Mutating a nanobody against FAD synthase

The target was FAD synthase, the enzyme that converts FMN into the cofactor FAD. The site was a surface patch of helix, strand and loop, mixing charged side chains with nonpolar ones and exposed backbone.

Target sequence: MKKVIAFGTFDHFHAGHESYLRQARELGEHLTVIIARDETVERLKGRRPDYSERERRKAVMRSGIAERVVLGQHGDKYAVLLKYKPDVIALGYDQFAFTIRLKKFLIDNGMDAKIVRLEPYKPEVHKTSIIRTQKLAGLEQAV

Starting nanobody: DVQLVESGGGLVQPGGSLRLSCAASESLEDYPYMAWYRQGPGEQRELVAVIMFDGSAKYADSVKGRFTISRDNAKNMVYLLMSNLRPEDTAVYYCNRGRGRPWGQGTQVTVSS

Backbone model:
Amino acid sequence: MKKVIAFGTFDHFHAGHESYLRQARELGEHLTVIIARDETVERLKGRRPDYSERERRKAVMRSGIAERVVLGQHGDKYAVLLKYKPDVIALGYDQFAFTIRLKKFLIDNGMDAKIVRLEPYKPEVHKTSIIRTQKLAGLEQAV
Amino acid sequence: DVQLVESGGGLVQPGGSLRLSCAASESLEDYPYMAWYRQGPGEQRELVAVIMFDGSAKYADSVKGRFTISRDNAKNMVYLLMSNLRPEDTAVYYCNRGRGRPWGQGTQVTVSS
Repeated sequence: MKKVIAFGTFDHFHAGHESYLRQARELGEHLTVIIARDETVERLKGRRPDYSERERRKAVMRSGIAERVVLGQHGDKYAVLLKYKPDVIALGYDQFAFTIRLKKFLIDNGMDAKIVRLEPYKPEVHKTSIIRTQKLAGLEQAV
Repeated sequence: DVQLVESGGGLVQPGGSLRLSCAASESLEDYPYMAWYRQGPGEQRELVAVIMFDGSAKYADSVKGRFTISRDNAKNMVYLLMSNLRPEDTAVYYCNRGRGRPWGQGTQVTVSS
């Protein structure tokens, strides 16, 4: 069983978050999602998310994309890697700082998990593609 | 990793009822859903029922109105109550927290006159 782990805040759950999670899920057979704690986000960004960590977790669970959804650990954001021992770590396109220390953590702990960067959601291209597909389907039916 | 053990299968007459049980080795609170699948002779494994963490449920059209999925979080159990059983319900039934491996041994349900 190929295990994938992904991290995020997931405030105001939206189509971009869904795209991120679906890409992560396709990298393996079992996706565990780690929800950033309110206090962790406040420490890193200077303010709490608009939704509590419990509310953000429920939103991700309700999407039904992941097999497991858990809250992160306070202070030690990499501890979950020792617990769940993933084969693949999925990271968002813009998670650069997280990646730098992650590679060192994996080496220091003898872990060989593969780090995979995911593509950002492109709502303009996606929206246009849907509209264009609907128009083409209508033309084909009229013929 | 959670261990899931299916039980409660058996031989039953058409129109009969059975309750399948799925015992989990740990809390189910972190799983967005639990599901029952079945695999008939020479067939692909198919989804039968899903229960979400919030208690809502969905069913395959072939079992809708006859089967009920439920969960008991205090006991780490998931159930499938099967009523008005038909010969086409004959299969090995599997509990899972996802769509892929690993699969348990399952529990055999045989509906025969």

All structures and effects described here came from computational prediction, and none was measured. Residues are numbered sequentially along each chain, without an antibody numbering scheme, and mutations always refer to the binder.

The starting design, which served as the first lead, used all three CDR loops. In CDR1, E26 and D30 formed salt bridges with target R68 and R57, while P32 rested on target M61, A66 and E67. F53 of CDR2 lay against target K58, M61 and R62. In CDR3, R97 hydrogen-bonded to target H30, and R101 paired with target E29.

Once Y31F/Y33R was made in CDR1, the predicted interaction was strengthened. F31 gave up the tyrosine's hydrogen bond to target R68. Y33 had only grazed the target, whereas R33 formed a salt bridge with target E67, hydrogen-bonded to the backbone of G64, A66 and A142, and lay against V143. Arginine's long reach and multiple donors probably outweighed the nearby positive charge of target R25, although the mutations were not tested apart. This mutant became the current lead.

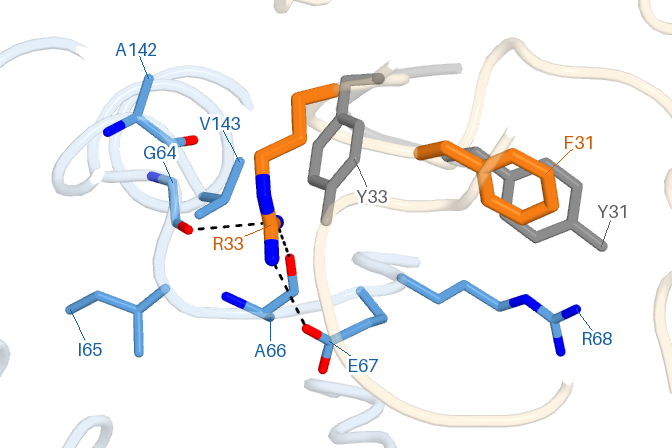
Y31F/Y33R near target E67, R68 and A142, with old side chains in gray, new ones in orange and target residues in blue. These views use one predicted model apiece and draw its polar contacts as dashes; the text follows the consensus of the predictions, so the two can differ.

With R33M/R99D in place, modelled binding fell sharply. M33 touched target G64 and L136 but could not replace arginine's polar bonds. In CDR3, R99 had bonded to the backbone of target R25, G28 and E29 and paired with E67; D99 found no lasting partner. An aspartate likely suited this acidic neighborhood poorly.

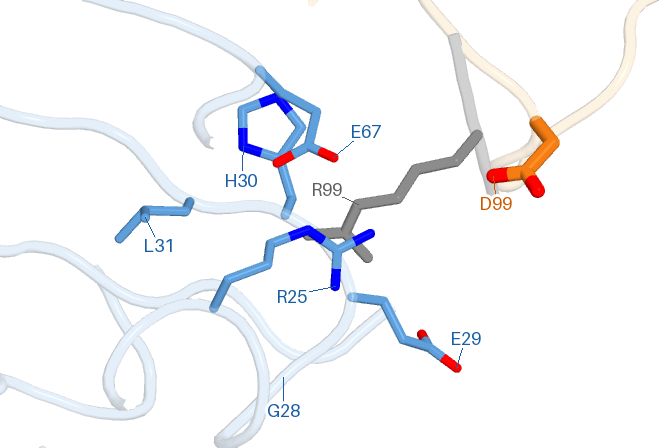
R99D near target R25, G28, E29 and E67.

The CDR2 mutant V50P/F53L was tried next, and binding dropped steeply, per the model. V50 had nestled against target L139, A142 and V143, which P50 no longer reached. L53 kept target M61 but lost R62, and the nanobody shifted on the target. Reduced nonpolar contact, or a strand distorted by proline, could have been responsible.

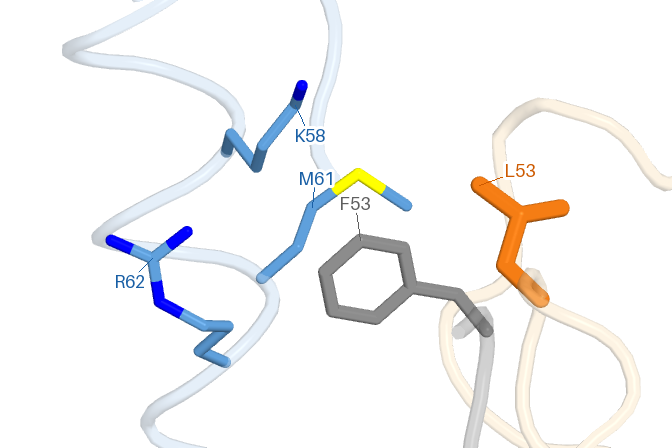
F53L beside target K58, M61 and R62.

The F31Y/K58N mutant underperformed the current lead in predicted binding. Y31 recovered its hydrogen bond to target R68, but P32 lost contact with target A66 and E67. In CDR2, N58 gave up the lysine's faint contact with target G138, L139 and A142. Regaining a hydrogen bond did not guarantee a better interface.

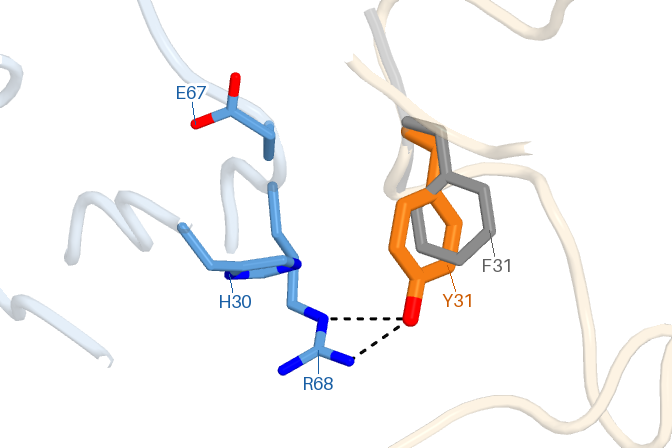
F31Y beside target H30, E67 and R68.

For Y59H/P102G, the model indicated impaired binding. Y59 in CDR2 and P102 in CDR3 had only brushed target L139 and M1, respectively, and neither replacement held a contact. R33 also lost its hold on target A142 and V143. Such small direct changes explained little, though glycine may have loosened CDR3.

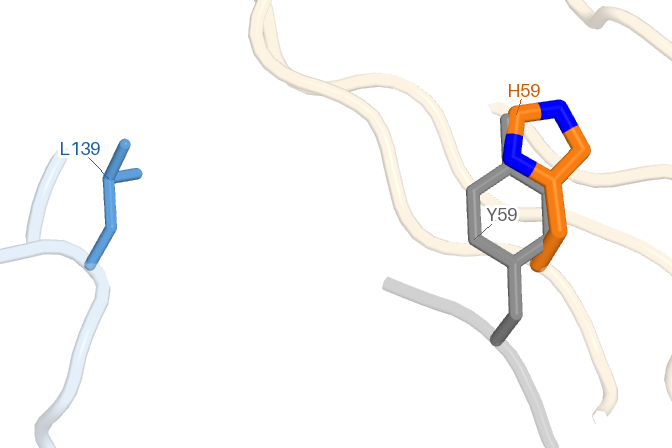
Y59H near target L139.

Once P32K/F53M was made, the predicted interaction was severely undermined. P32 and F53 had both leaned on target M61, and the mutant could not be placed reliably, so its contacts were unknown. A long, charged lysine may have fitted poorly in the space proline had occupied.

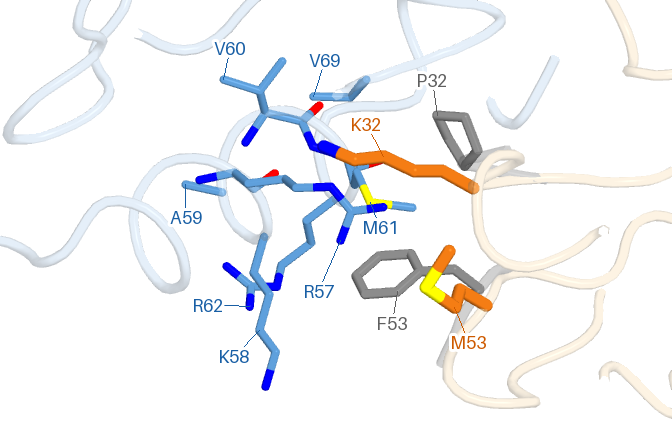
P32K/F53M laid onto the earlier design's pose, near target R57, M61 and R62.

With F31T/R97P in place, computed binding fell a long way. T31 lost the ring's slight contact with target R68, and P97 lost the hydrogen bond to target H30. The nanobody moved, and R33 let go of the backbone of target G64 and A66. Proline cannot donate a hydrogen bond and may also have bent the base of CDR3.

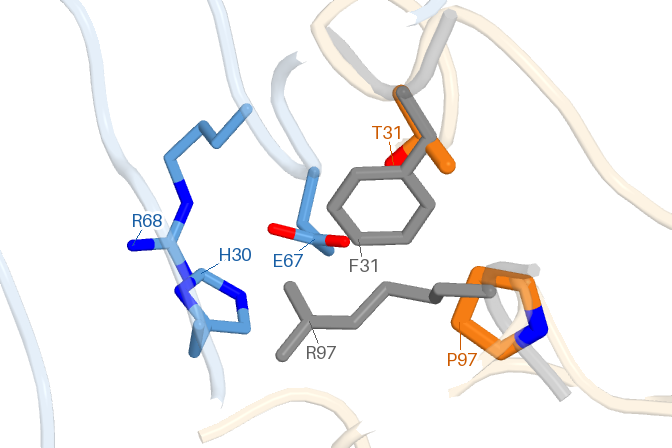
F31T/R97P near target H30, E67 and R68.

When P32V/R97T was tried, binding rose, per the model. V32 kept proline's contacts, added target G64, and formed a backbone hydrogen bond with target E67, plausibly because valine has the amide hydrogen that proline lacks. T97 still hydrogen-bonded to target H30 while removing a positive charge from beside target R68. Binder D1 also gained a salt bridge with target K3. Either mutation could have helped, and both were carried forward in the new lead.

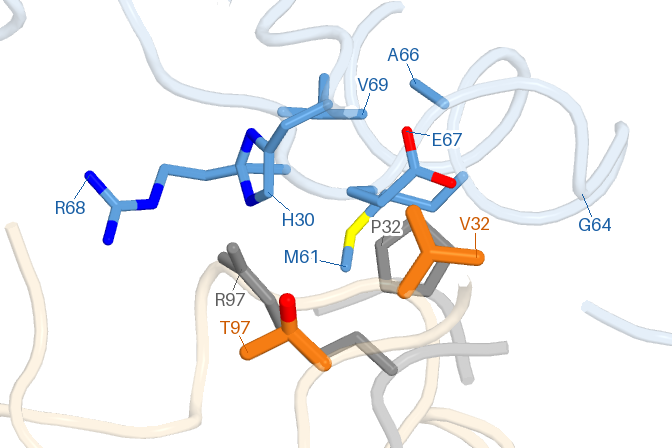
P32V/R97T among target H30, M61, G64, E67 and R68.

The F31I/F53H mutant fell short of the current lead in modelled binding. I31 lay against target R68 as phenylalanine had, but H53 retained only target M61, losing K58 and R62. R99 also lost its bonds to the target backbone. The smaller, more polar ring probably covered the helix less well.

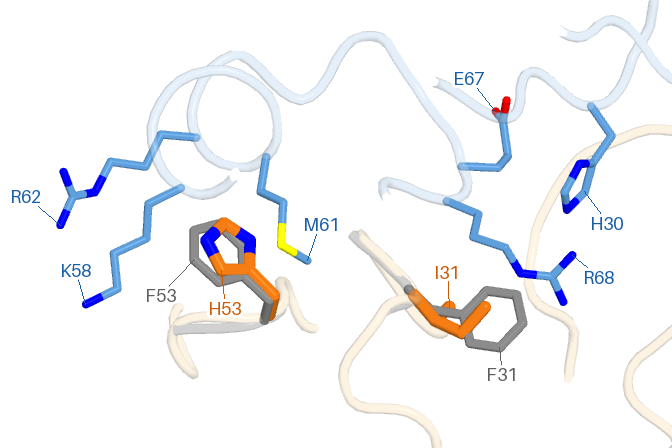
F31I/F53H near target K58, M61, R62 and R68.

The model's output for R33W/R101W was greatly impaired binding. W33 merely skimmed target G64, A66 and E67, where arginine had made hydrogen bonds and a salt bridge. W101 stayed against target M1 but could not pair with target E29. Aromatic bulk appeared to be a poor substitute for charge opposite these glutamates.

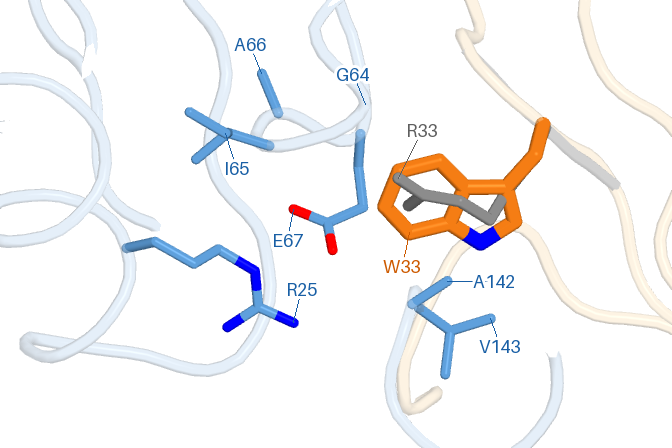
R33W near target G64, A66, E67 and A142.

Once D30S/R33S was made, the computed interaction was much weakened. S30 kept the backbone hydrogen bond with target V69 but lost the salt bridge to R57 and the contact with V70. S33 made no stable contact at all. Serine is polar, but was presumably too short, and lacked the charge, to serve in either place.

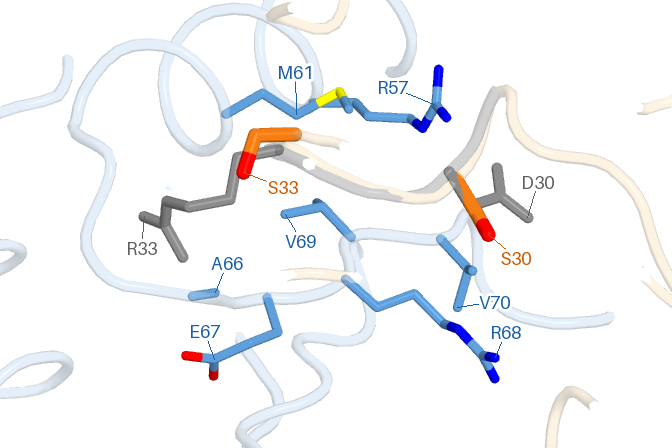
D30S/R33S near target R57, E67, V69 and V70.

With G98W/R101L in CDR3, predicted binding fell. G98 had grazed target V143, and the much larger W98 only grazed E67. L101 lost the salt bridge to target E29 and sat loosely near M1 and H30. The added nonpolar surface apparently found little to bury against.

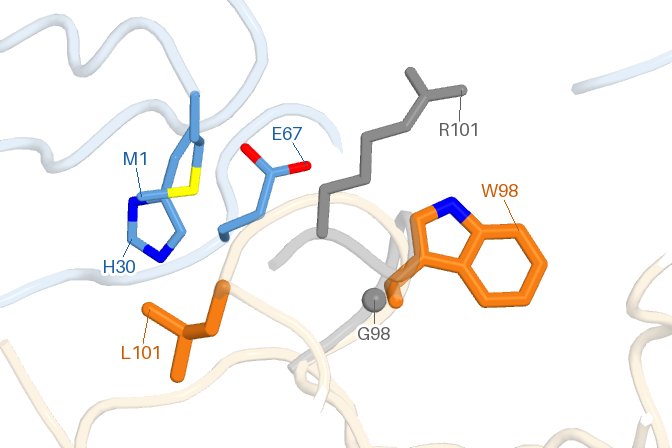
G98W/R101L near target M1, H30 and E67, with the old binder laid onto the new pose.

F53M/R99K was then tried, and binding dropped heavily, per the model. M53 held target M61 alone, losing K58 and R62. K99 preserved the positive charge, yet abandoned target R25, G28, E29 and E67 and rested on V143. This suggested that arginine's flat, branched group of donors mattered beyond its charge, although the loss of the F53 ring confounded the comparison.

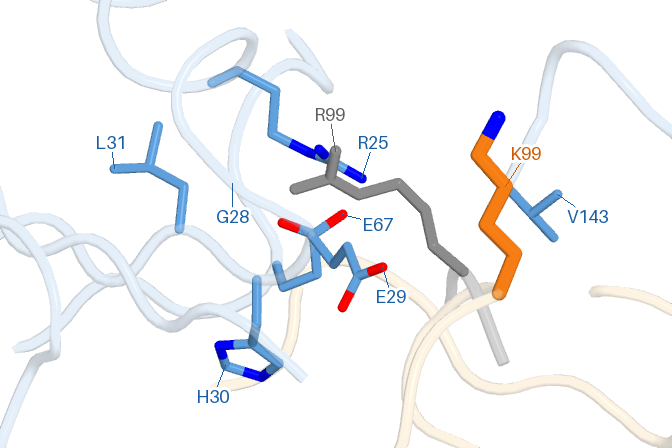
R99K near target G28, E29, E67 and V143.

The F53L/R99I mutant lagged far behind the current lead in predicted binding. Leucine again reached only target M61. I99, with no side-chain donors, traded arginine's polar network for glancing contacts with target M1 and E29. R33 also lost its bond to the backbone of target A66, hinting that the arginines helped seat one another.

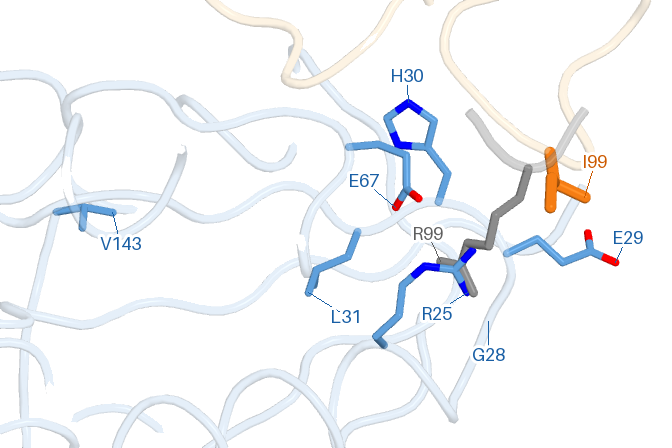
R99I near target R25, G28, E29 and E67.

For F31E/K58D, the model returned markedly impaired binding. E31 replaced the ring's contact with target R68 by a salt bridge, but binder E26 lost its own bridge to that arginine, and D1 lost target K3. D58 made none of the lysine's light contacts. The new acid may simply have competed with E26 in an already acidic loop.

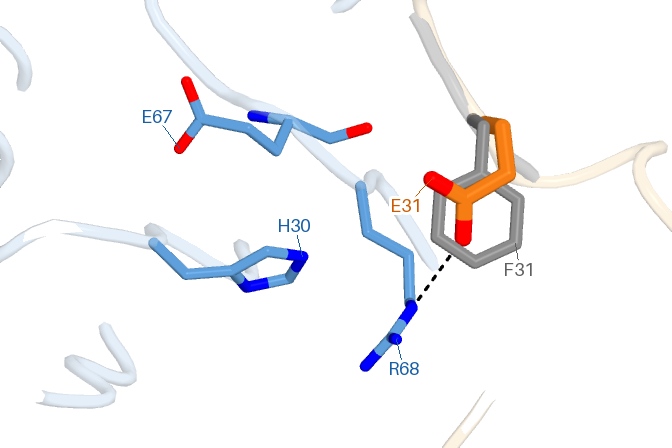
F31E beside target H30, E67 and R68.

Once D30G/V32P was made, the modelled interaction was badly undermined. G30 retained only its backbone bond with target V69, losing R57, R68 and V70. Returning to P32 removed the backbone bond with target E67 and the contacts with G64 and A66. CDR1 was thus left with less side-chain and less backbone attachment.

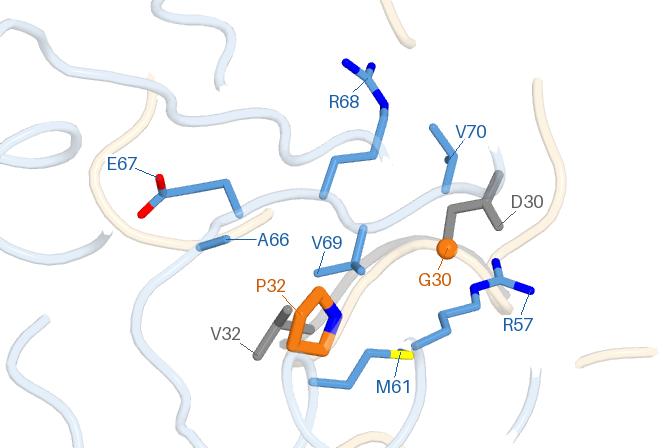
D30G/V32P near target R57, M61, E67 and V69.

With D30L/R33W in place, predicted binding fell drastically. No dependable arrangement of the complex emerged, so the new contacts could not be read. Leucine and tryptophan could not have supplied the salt bridges to target R57 and E67, which offered a likely explanation.

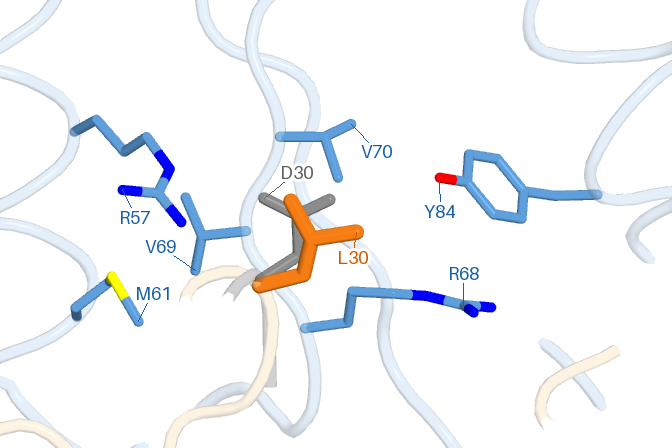
D30L near target R57, R68, V69 and V70.

The best design overall was therefore Y31F/P32V/Y33R/R97T. Its modelled interface was confident, and its predicted binding was far better than that of the starting nanobody.

Final sequence: DVQLVESGGGLVQPGGSLRLSCAASESLEDFVRMAWYRQGPGEQRELVAVIMFDGSAKYADSVKGRFTISRDNAKNMVYLLMSNLRPEDTAVYYCNTGRGRPWGQGTQVTVSS

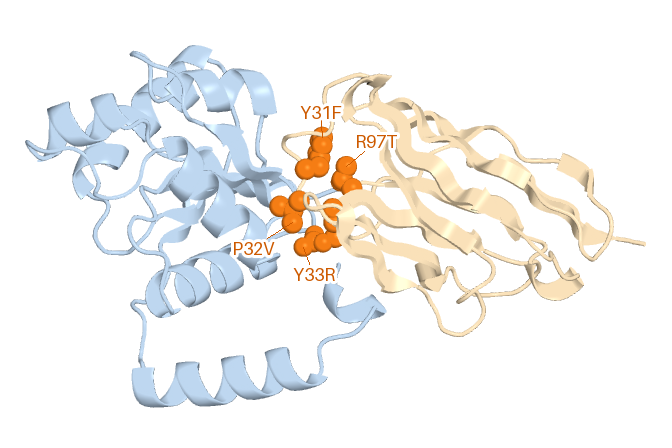
The final complex, with the target in pale blue, the binder in pale orange and side chains that differ from the start as orange spheres.

Because the mutations came in pairs, the preferences at individual positions remained inferences. The predictions favored a binder that matched the target's charges locally: acidic D30 and E26 facing target R57 and R68, and arginines at 33, 99 and 101 facing target E67 and E29. R33 and R99 also reached the target backbone, and even lysine did not reproduce this at 99.

Around target M61, the predictions favored a compact nonpolar residue with a free backbone amide at 32, such as valine, and phenylalanine at 53 to span the helix from target K58 to R62. Binder L47 and V50 supplied nonpolar contact near target L139. Phenylalanine at 31 lay against target R68, and a small neutral threonine at 97 sufficed to bond with target H30.

The predictions disfavored mutants that removed the charge at 30, replaced the interface arginines at 33, 99 or 101, or put a smaller or more flexible side chain at 53. They likewise argued against extra acids at 31 and 58, lysine at 32, and proline at 32, 50 or 97.